# Side-chain substitutions in a minibinder against a CopG family protein

The target was a ribbon-helix-helix protein of the CopG family from Prevotellaceae.

Target sequence: MKNIKQGGRPKKELAEVLKYKVHARLATPEYYRLKSLAAQSGLSQSDLMRQLISQGKVVPRFTIEQVDYIRKLIGMANNLNQLAHEAHIHGTDPLATHCEITATEVMNLIKYIKK

Starting binder sequence: MSEEKRKRLRKALKLLSRRIKRIEKYMKKNGGKGKPLPKKAIELKYEARELIKALREEFIQSDQ

Co-folded model of the target and the binder:
Amino acid sequence: MKNIKQGGRPKKELAEVLKYKVHARLATPEYYRLKSLAAQSGLSQSDLMRQLISQGKVVPRFTIEQVDYIRKLIGMANNLNQLAHEAHIHGTDPLATHCEITATEVMNLIKYIKK
Amino acid sequence: MSEEKRKRLRKALKLLSRRIKRIEKYMKKNGGKGKPLPKKAIELKYEARELIKALREEFIQSDQ
């Protein structure tokens, strides 16, 4: 094991500097599992979370195809909003209303898929 | 996915399909007399049809 006394610290320490804070709400069972794991390991909750991030795996919620379809829905909502704006400018309010409602429904659909 | 979630998604996609058809109808009435449909309207028609079909297949699964 190499002895890192002084000169080797700055760049590794910069990469290891804890710059970012994240927040999550936990359900009751999740919270008590976190507390139990920290107690068992002797780690702070922060150190435990960092270790789990370093060594854990993420199960993707969606396939690549499903992510692409969600992206296309977002594009559709944007197109509908643009059509609504154009319809409003030209005084075609029934079209503007239909486009706005439809864009809202597309956004609600995206939220429901991701839920 | 739960059956309740599938049923709600199926209903939401049916509603979306109907609203896209209403927008299409409106644009045909207002765009066809010497003025072509905007490119975005044409894209919306084909994108929505394919996307609704794909979403049914990926997230809801058709009954056999």

All structures and outcomes described here were predicted by a model, and none was measured experimentally.

## 1. K5R+L51A+A54L

K5R+L51A+A54L reduced predicted binding relative to the starting design, which served as the baseline. In the binder's first helix, K5 had touched target Y112 and hydrogen-bonded to the K115 backbone. In its second, L51 had rested against target Y69, K72 and L73, and A54 against Y69. None of the replacements held a steady contact, and the binder shifted, possibly because alanine could not fill the space left by leucine.

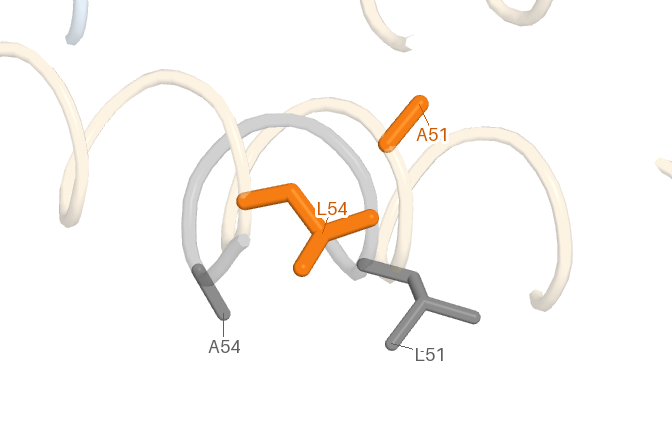
L51A and A54L, with the old binder laid onto the new pose, old side chains gray and new ones orange; target residues, otherwise blue, are too distant to be drawn. These views use one predicted model apiece and draw its polar contacts as dashes; the text follows the consensus of the predictions, so the two can differ.

## 2. L9V+Q64N

L9V+Q64N left predicted binding essentially unchanged and was not retained. Valine preserved the leucine's contacts with target Y112 and I113, suggesting that a smaller hydrophobic side chain sufficed there. Binder residue 64 made no lasting contact in either form.

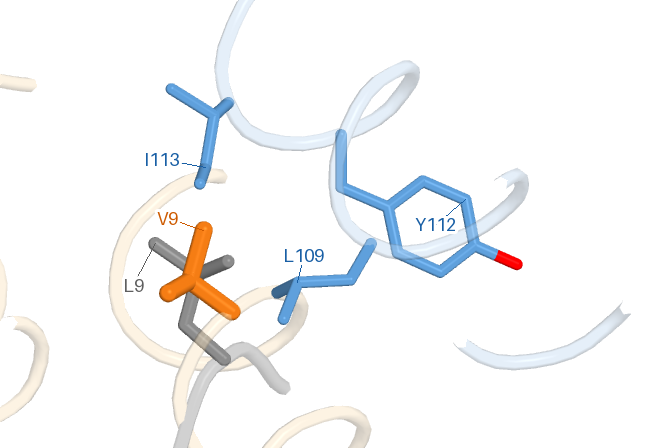
L9V beside target L109, Y112 and I113.

## 3. K40F+A48G

K40F+A48G was inferior by the score. Binder K40 had hydrogen-bonded to target Q82, whereas phenylalanine lay against N79, Q82 and L83. Binder position 48 only grazed target M76 before and after. The lost polar bond, or a helix loosened by glycine, may have outweighed the added packing.

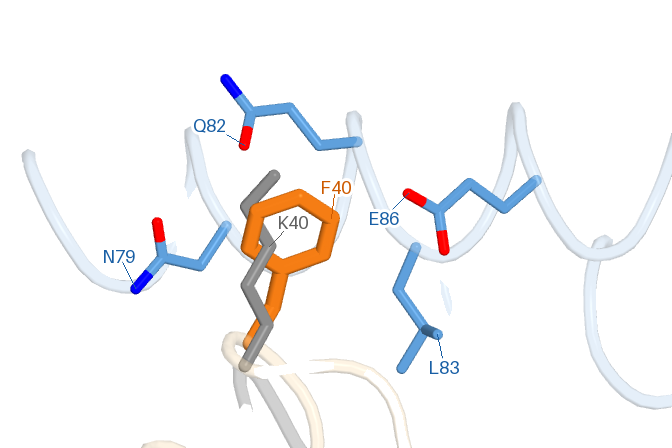
K40F with target N79, Q82, L83 and E86.

## 4. L9G+K40R+F59K

With L9G+K40R+F59K, the design was far less likely to bind, by the model. No reliable pose emerged, so the new contacts were unknown. Binder L9 had packed against target Y112 and I113, and binder F59 against F62, Q66 and I113. Glycine and charged lysine would plausibly cover this largely hydrophobic surface poorly.

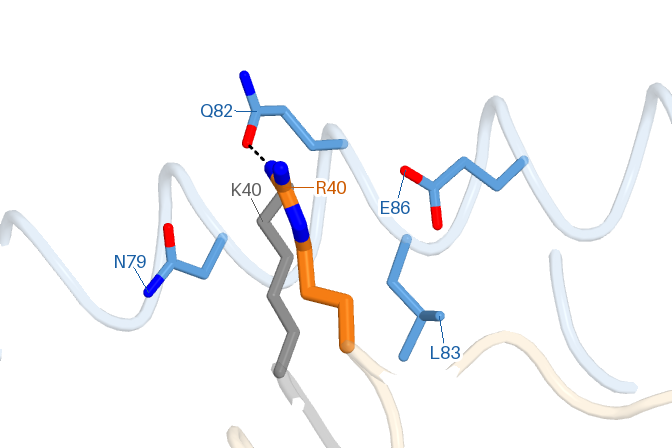
K40R with target N79, Q82, L83 and E86.

## 5. Y26S+A48I+A54V

Y26S+A48I+A54V greatly reduced predicted binding. Binder Y26 had covered target P94 and L95; serine kept L95 and hydrogen-bonded to its backbone, but lost P94. Binder I48 reached target M76 and L80, while V54 stayed on Y69. Loss of the aromatic ring, or the addition of two β-branched residues to a helix, could have been responsible.

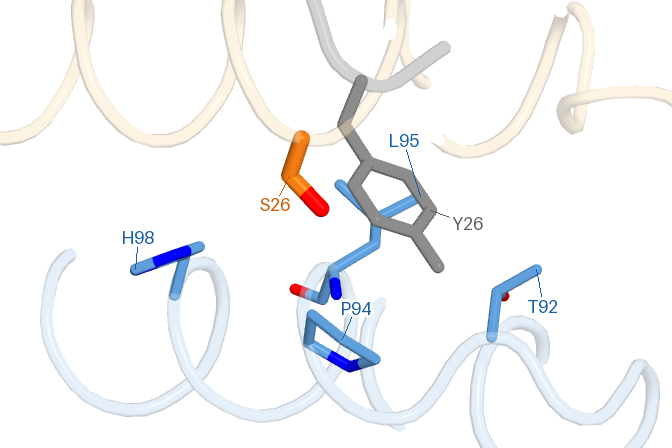
Y26S near target T92, P94, L95 and H98.

## 6. L9A+L15I+E58D

L9A+L15I+E58D was far inferior by the score, and the binder could not be placed with confidence. In the baseline, L9 had contacted target Y112 and I113, L15 had met E105, and E58 had engaged Q66 and Y69. Shorter side chains at positions 9 and 58 may have fallen short of their partners.

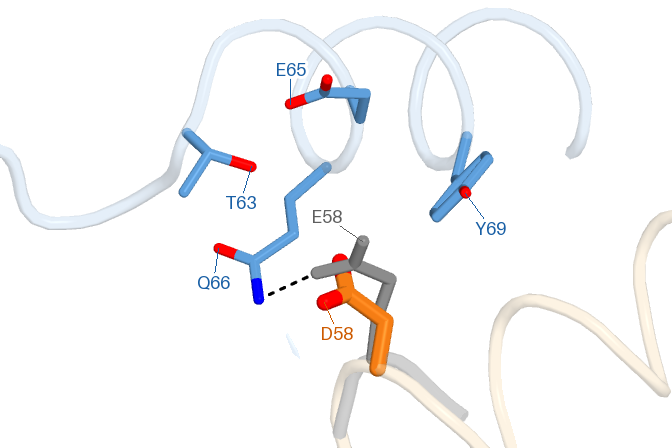
E58D with target T63, E65, Q66 and Y69.

## 7. K5I+E58R

Predicted binding was sharply reduced by K5I+E58R. Binder I5 touched target K115 but lacked the lysine's hydrogen bond to that backbone and its contact with Y112. Binder R58 gave up target Q66 for a salt bridge with E65, while binder L51 and A54 both lost Y69. The new charge pair apparently did not compensate for these losses.

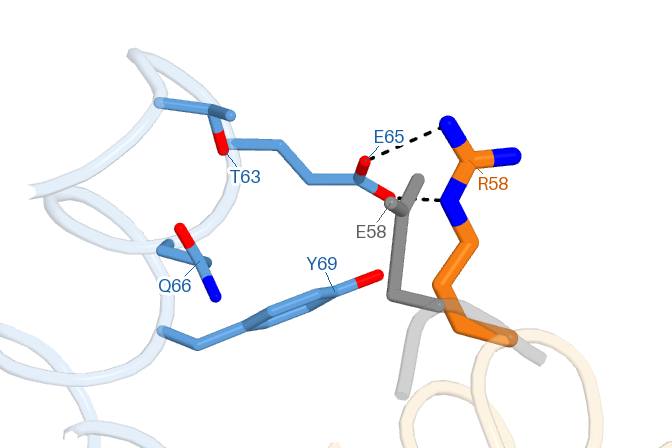
E58R beside target T63, E65, Q66 and Y69.

## 8. L9V+I23F

L9V+I23F improved predicted binding and became the baseline. Binder V9 again held target Y112 and I113. Where binder I23 had contacted target H98, C99 and T102, phenylalanine lay against L95 and H98. Because L9V had appeared neutral in variant 2, I23F was the likelier source of the gain, perhaps because a broad ring fitted well against the leucine and histidine.

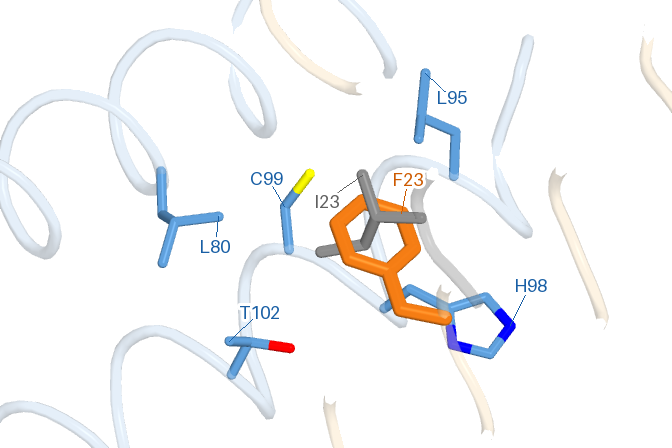
I23F among target L80, L95, H98, C99 and T102.

## 9. A54F+L55F+E58N

A54F+L55F+E58N was much less likely to bind than the new baseline, by the model. Binder F54 extended from target Y69 to E65 and Q66, and F55 added I70 and I113 to the leucine's partners, Y69 and L73. Binder N58 kept the hydrogen bond to Q66 but lost Y69. The wider contacts did not explain the decline, although two neighbouring rings may have crowded the site.

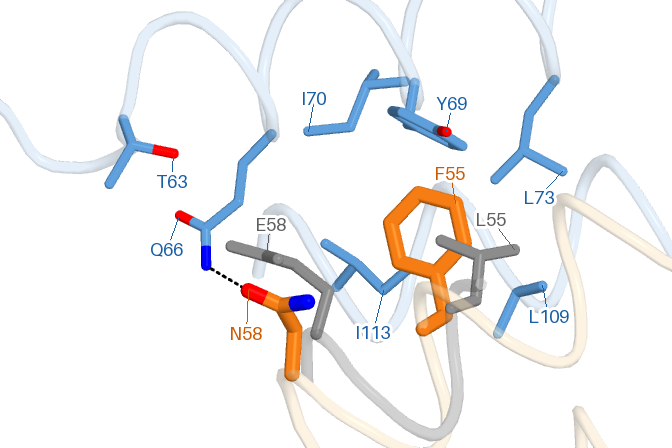
L55F and E58N with target residues including Q66, Y69, I70, L73 and I113.

## 10. L51I+E58V

By the score, L51I+E58V was inferior to the baseline. Binder I51 retained target K72 and L73 but exchanged Y69 for M76. Binder V58 packed against target E65, Q66 and Y69, and a backbone hydrogen bond to Q66 replaced the glutamate's bond. The effects of the two substitutions could not be separated.

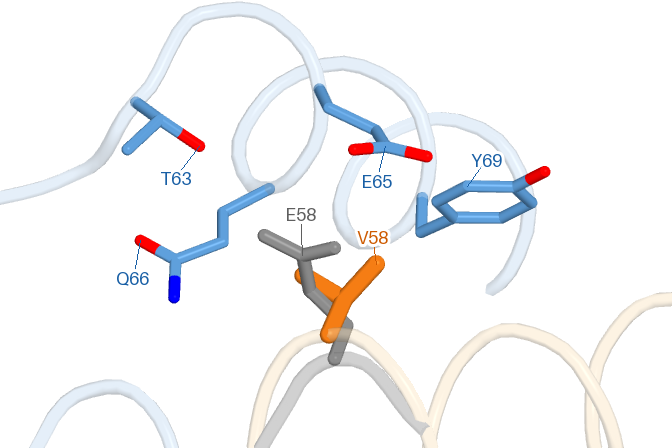
E58V near target T63, E65, Q66 and Y69.

## 11. K40R+A48P+E58K

K40R+A48P+E58K strongly reduced predicted binding. Binder R40 traded a hydrogen bond to target Q82 for packing and a salt bridge with E86, and K58, unlike the glutamate, paired with target E65. Proline kept the alanine's contact with target M76, but it cannot donate a backbone hydrogen bond and may have strained the second helix.

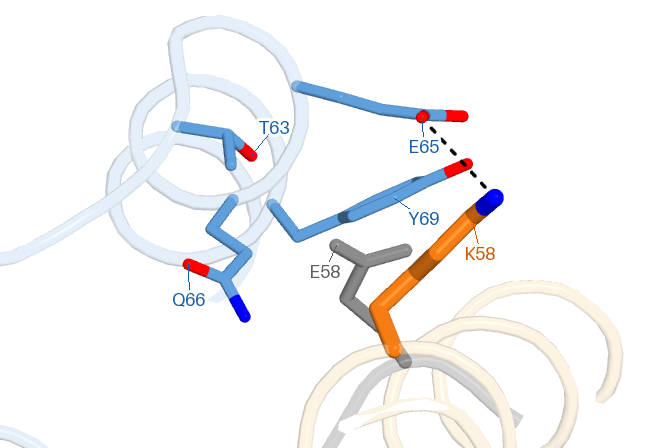
E58K with target T63, E65, Q66 and Y69.

## 12. L15Y+L51Q

L15Y+L51Q was far less likely to bind, by the model, and yielded no dependable pose. Binder L15 had only brushed target E105, whereas L51 had sat against Y69, K72 and L73. A polar amide in that mostly nonpolar setting was the more obvious suspect, though the tyrosine could have contributed.

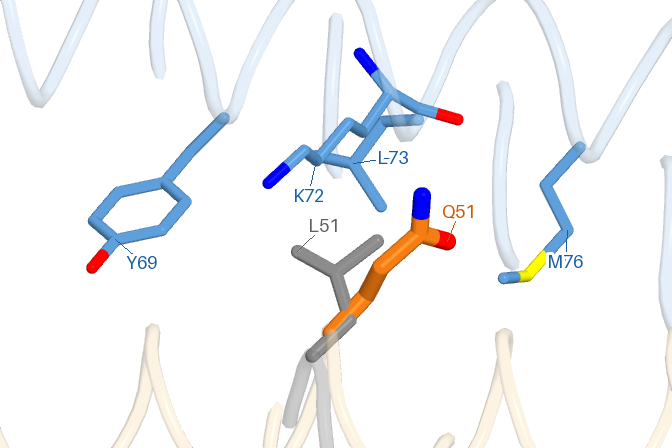
L51Q laid onto the earlier design's pose, with target Y69, K72, L73 and M76.

## 13. R8T+L51T

R8T+L51T proved far inferior by the score. Binder T8 stayed on target Y112, added a hydrogen bond to it, and removed a positive charge from beside K115. Binder T51 touched target K72 and M76 but lost Y69 and L73. As with glutamine, a polar residue seemed a poor replacement for this leucine.

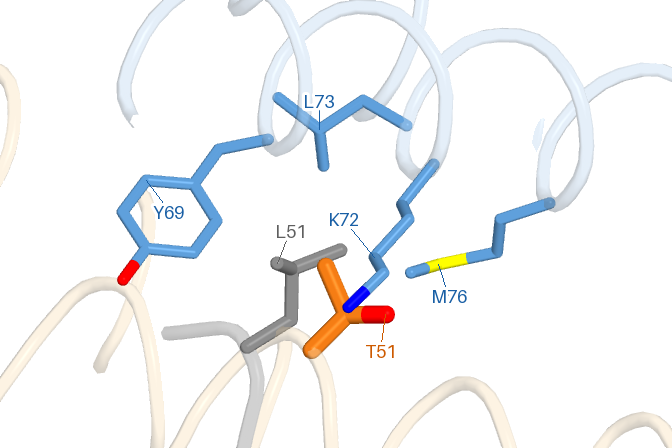
L51T beside target Y69, K72, L73 and M76.

## 14. R8E+A54G+E58V

R8E+A54G+E58V was superior by the score and was carried forward as the baseline. Binder E8 remained against target Y112 and replaced the like-charge pairing with K115 by a salt bridge. Binder G54 nearly lost target Y69, while V58 covered E65, Q66 and Y69 and made a backbone hydrogen bond to Q66.

Relief of repulsion at position 8 was one plausible benefit, and glycine might also have left room for valine one turn away. No substitution was isolated, however, and E58V had also been part of the inferior variant 10.

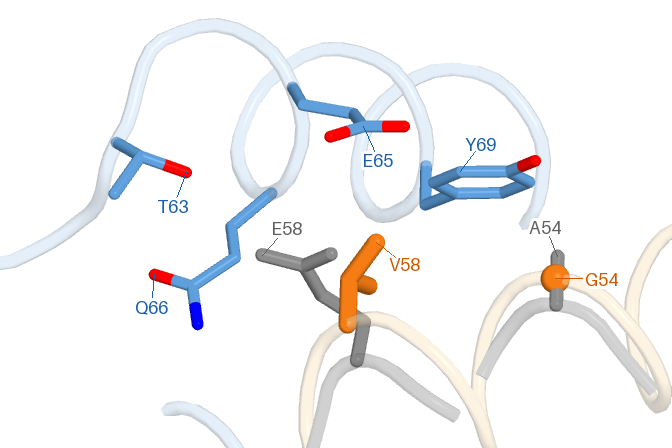
E58V and A54G with target T63, E65, Q66 and Y69.

## 15. L13V+L44S+E47A

Predicted binding was greatly reduced by L13V+L44S+E47A. Binder V13 preserved the contact with target L109. In contrast, S44 only skimmed target N79 and L80, where leucine had packed, and A47 lost the glutamate's contact with M76. Thinner coverage of this part of the target helix was the probable cause.

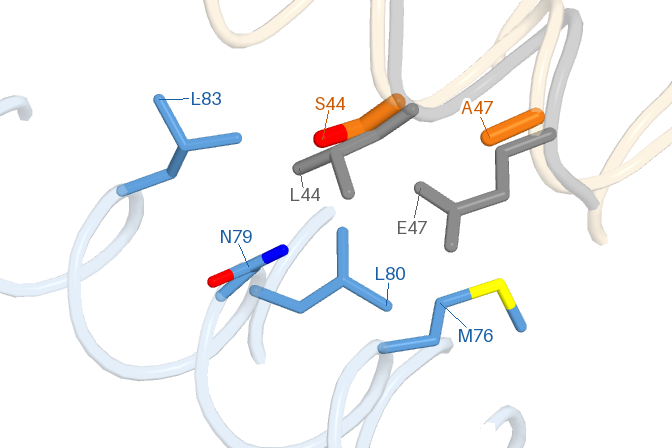
L44S and E47A near target M76, N79, L80 and L83.

## 16. E8I+L51I

E8I+L51I was about as likely to bind as the baseline, by the model, and was not adopted. Binder I8 kept target Y112 without the salt bridge to K115, and I51 kept K72, L73 and M76 without Y69. Isoleucine thus seemed tolerable at position 51, even alongside V58, and the contacts left the decline in variant 10 unexplained.

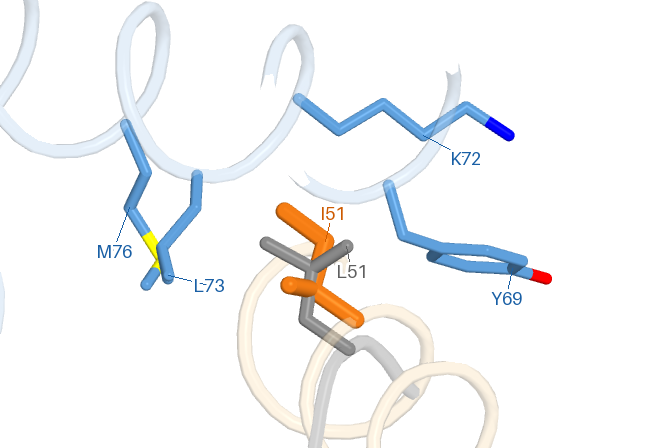
L51I with target Y69, K72, L73 and M76.

## 17. E8I+I52L

E8I+I52L left predicted binding roughly unchanged, and the baseline stood. Binder position 52 had no stable target contact with either side chain. Binder I8 again rested on target Y112 and lost the K115 salt bridge at no evident cost, suggesting that removing arginine mattered more than supplying a negative charge.

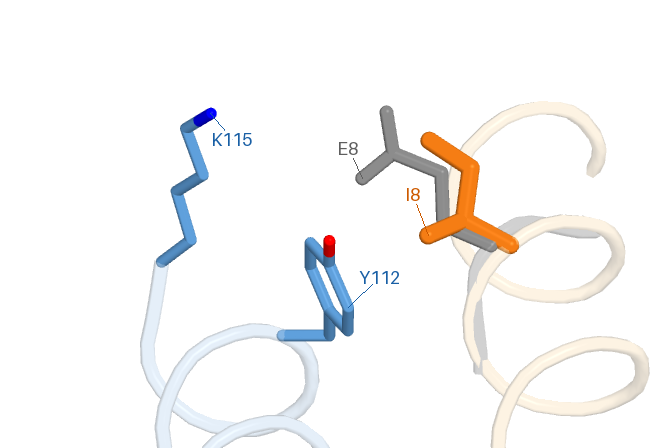
E8I beside target Y112 and K115.

## 18. Y26W+L51I

Y26W+L51I was comparable by the score and was not kept. Binder W26 covered target P94, L95 and H98 as tyrosine had, but without the hydrogen bond to the L95 backbone, and I51 again lost Y69. Since serine had made such a bond in the much poorer variant 5, ring packing appeared the more useful feature at position 26.

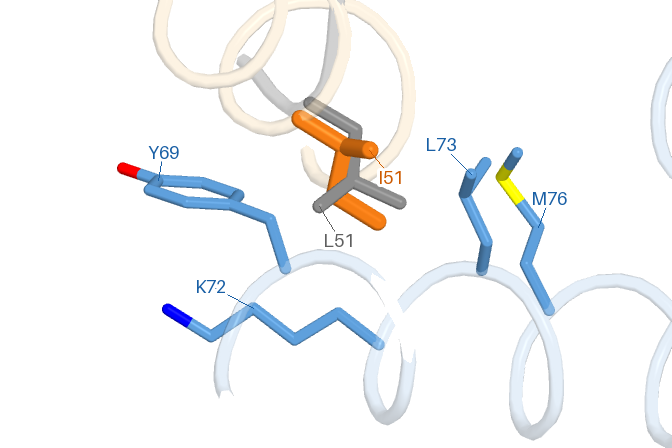
L51I near target Y69, K72, L73 and M76.

## 19. R22K+K40F+L55F

R22K+K40F+L55F made the design much less likely to bind, by the model. Binder K22 lost a marginal contact with target H98, and binder R19 and F23 lost their hydrogen bond and packing there, respectively. Binder F40 met target N79, L83 and E86, where lysine had only grazed Q82 and L83, and F55 added L109 and I113. The extra bulk may have displaced the first helix from H98.

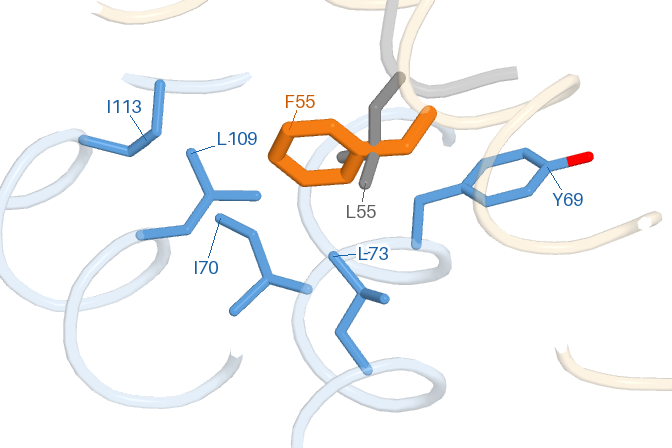
L55F among target Y69, I70, L73, L109 and I113.

## The final design and the preferences of the target

The best design was variant 14, which carried R8E+L9V+I23F+A54G+E58V relative to the start. It was far superior to the starting design by the score, and its interface was predicted with confidence.

Final binder sequence: MSEEKRKEVRKALKLLSRRIKRFEKYMKKNGGKGKPLPKKAIELKYEARELIKGLREVFIQSDQ

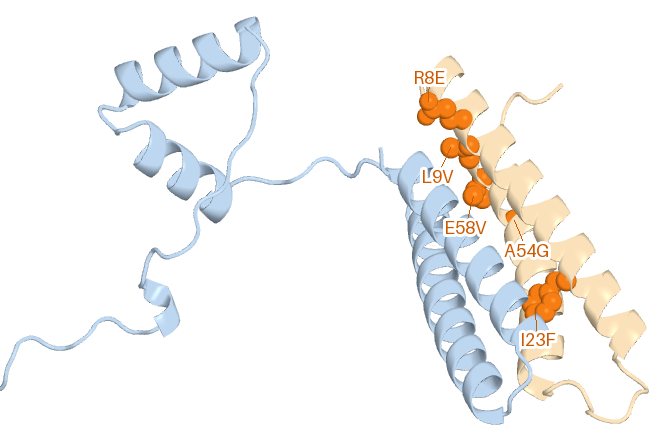
The final complex, with the target pale blue, the binder pale orange and the side chains that differ from the start as orange spheres.

Along the binder's first helix, the predictions favored phenylalanine at position 23 and tyrosine or tryptophan at 26, together covering target P94, L95, H98 and C99. Leucine or valine suited position 9, against target Y112 and I113, while binder A12, L13 and L16 continued the nonpolar surface over target L109 and V106. Position 8, beside target K115, accepted glutamate or isoleucine, and arginine seemed less suitable.

Along the second helix, the favored designs kept leucine at 44 against target N79 and L80, leucine at 55 against Y69 and L73, and phenylalanine at 59 against F62, I70 and I113. Position 51, facing target K72, L73 and M76, appeared to need a sizeable aliphatic side chain, with isoleucine an acceptable alternative to leucine in the final background. Valine at 58 served against target Q66 and Y69 in combination with E8 and G54.

The predictions disfavored variants with small or polar residues at 44 or 51, glycine or alanine at 9, positive charge at 58 or 59, phenylalanine at 40 or 55, or a replacement for A48. These substitutions always came with others, so each individual penalty remained an inference. Overall, the predictions favored continuous, well-fitted hydrophobic packing along both helices over additional bulk or salt bridges.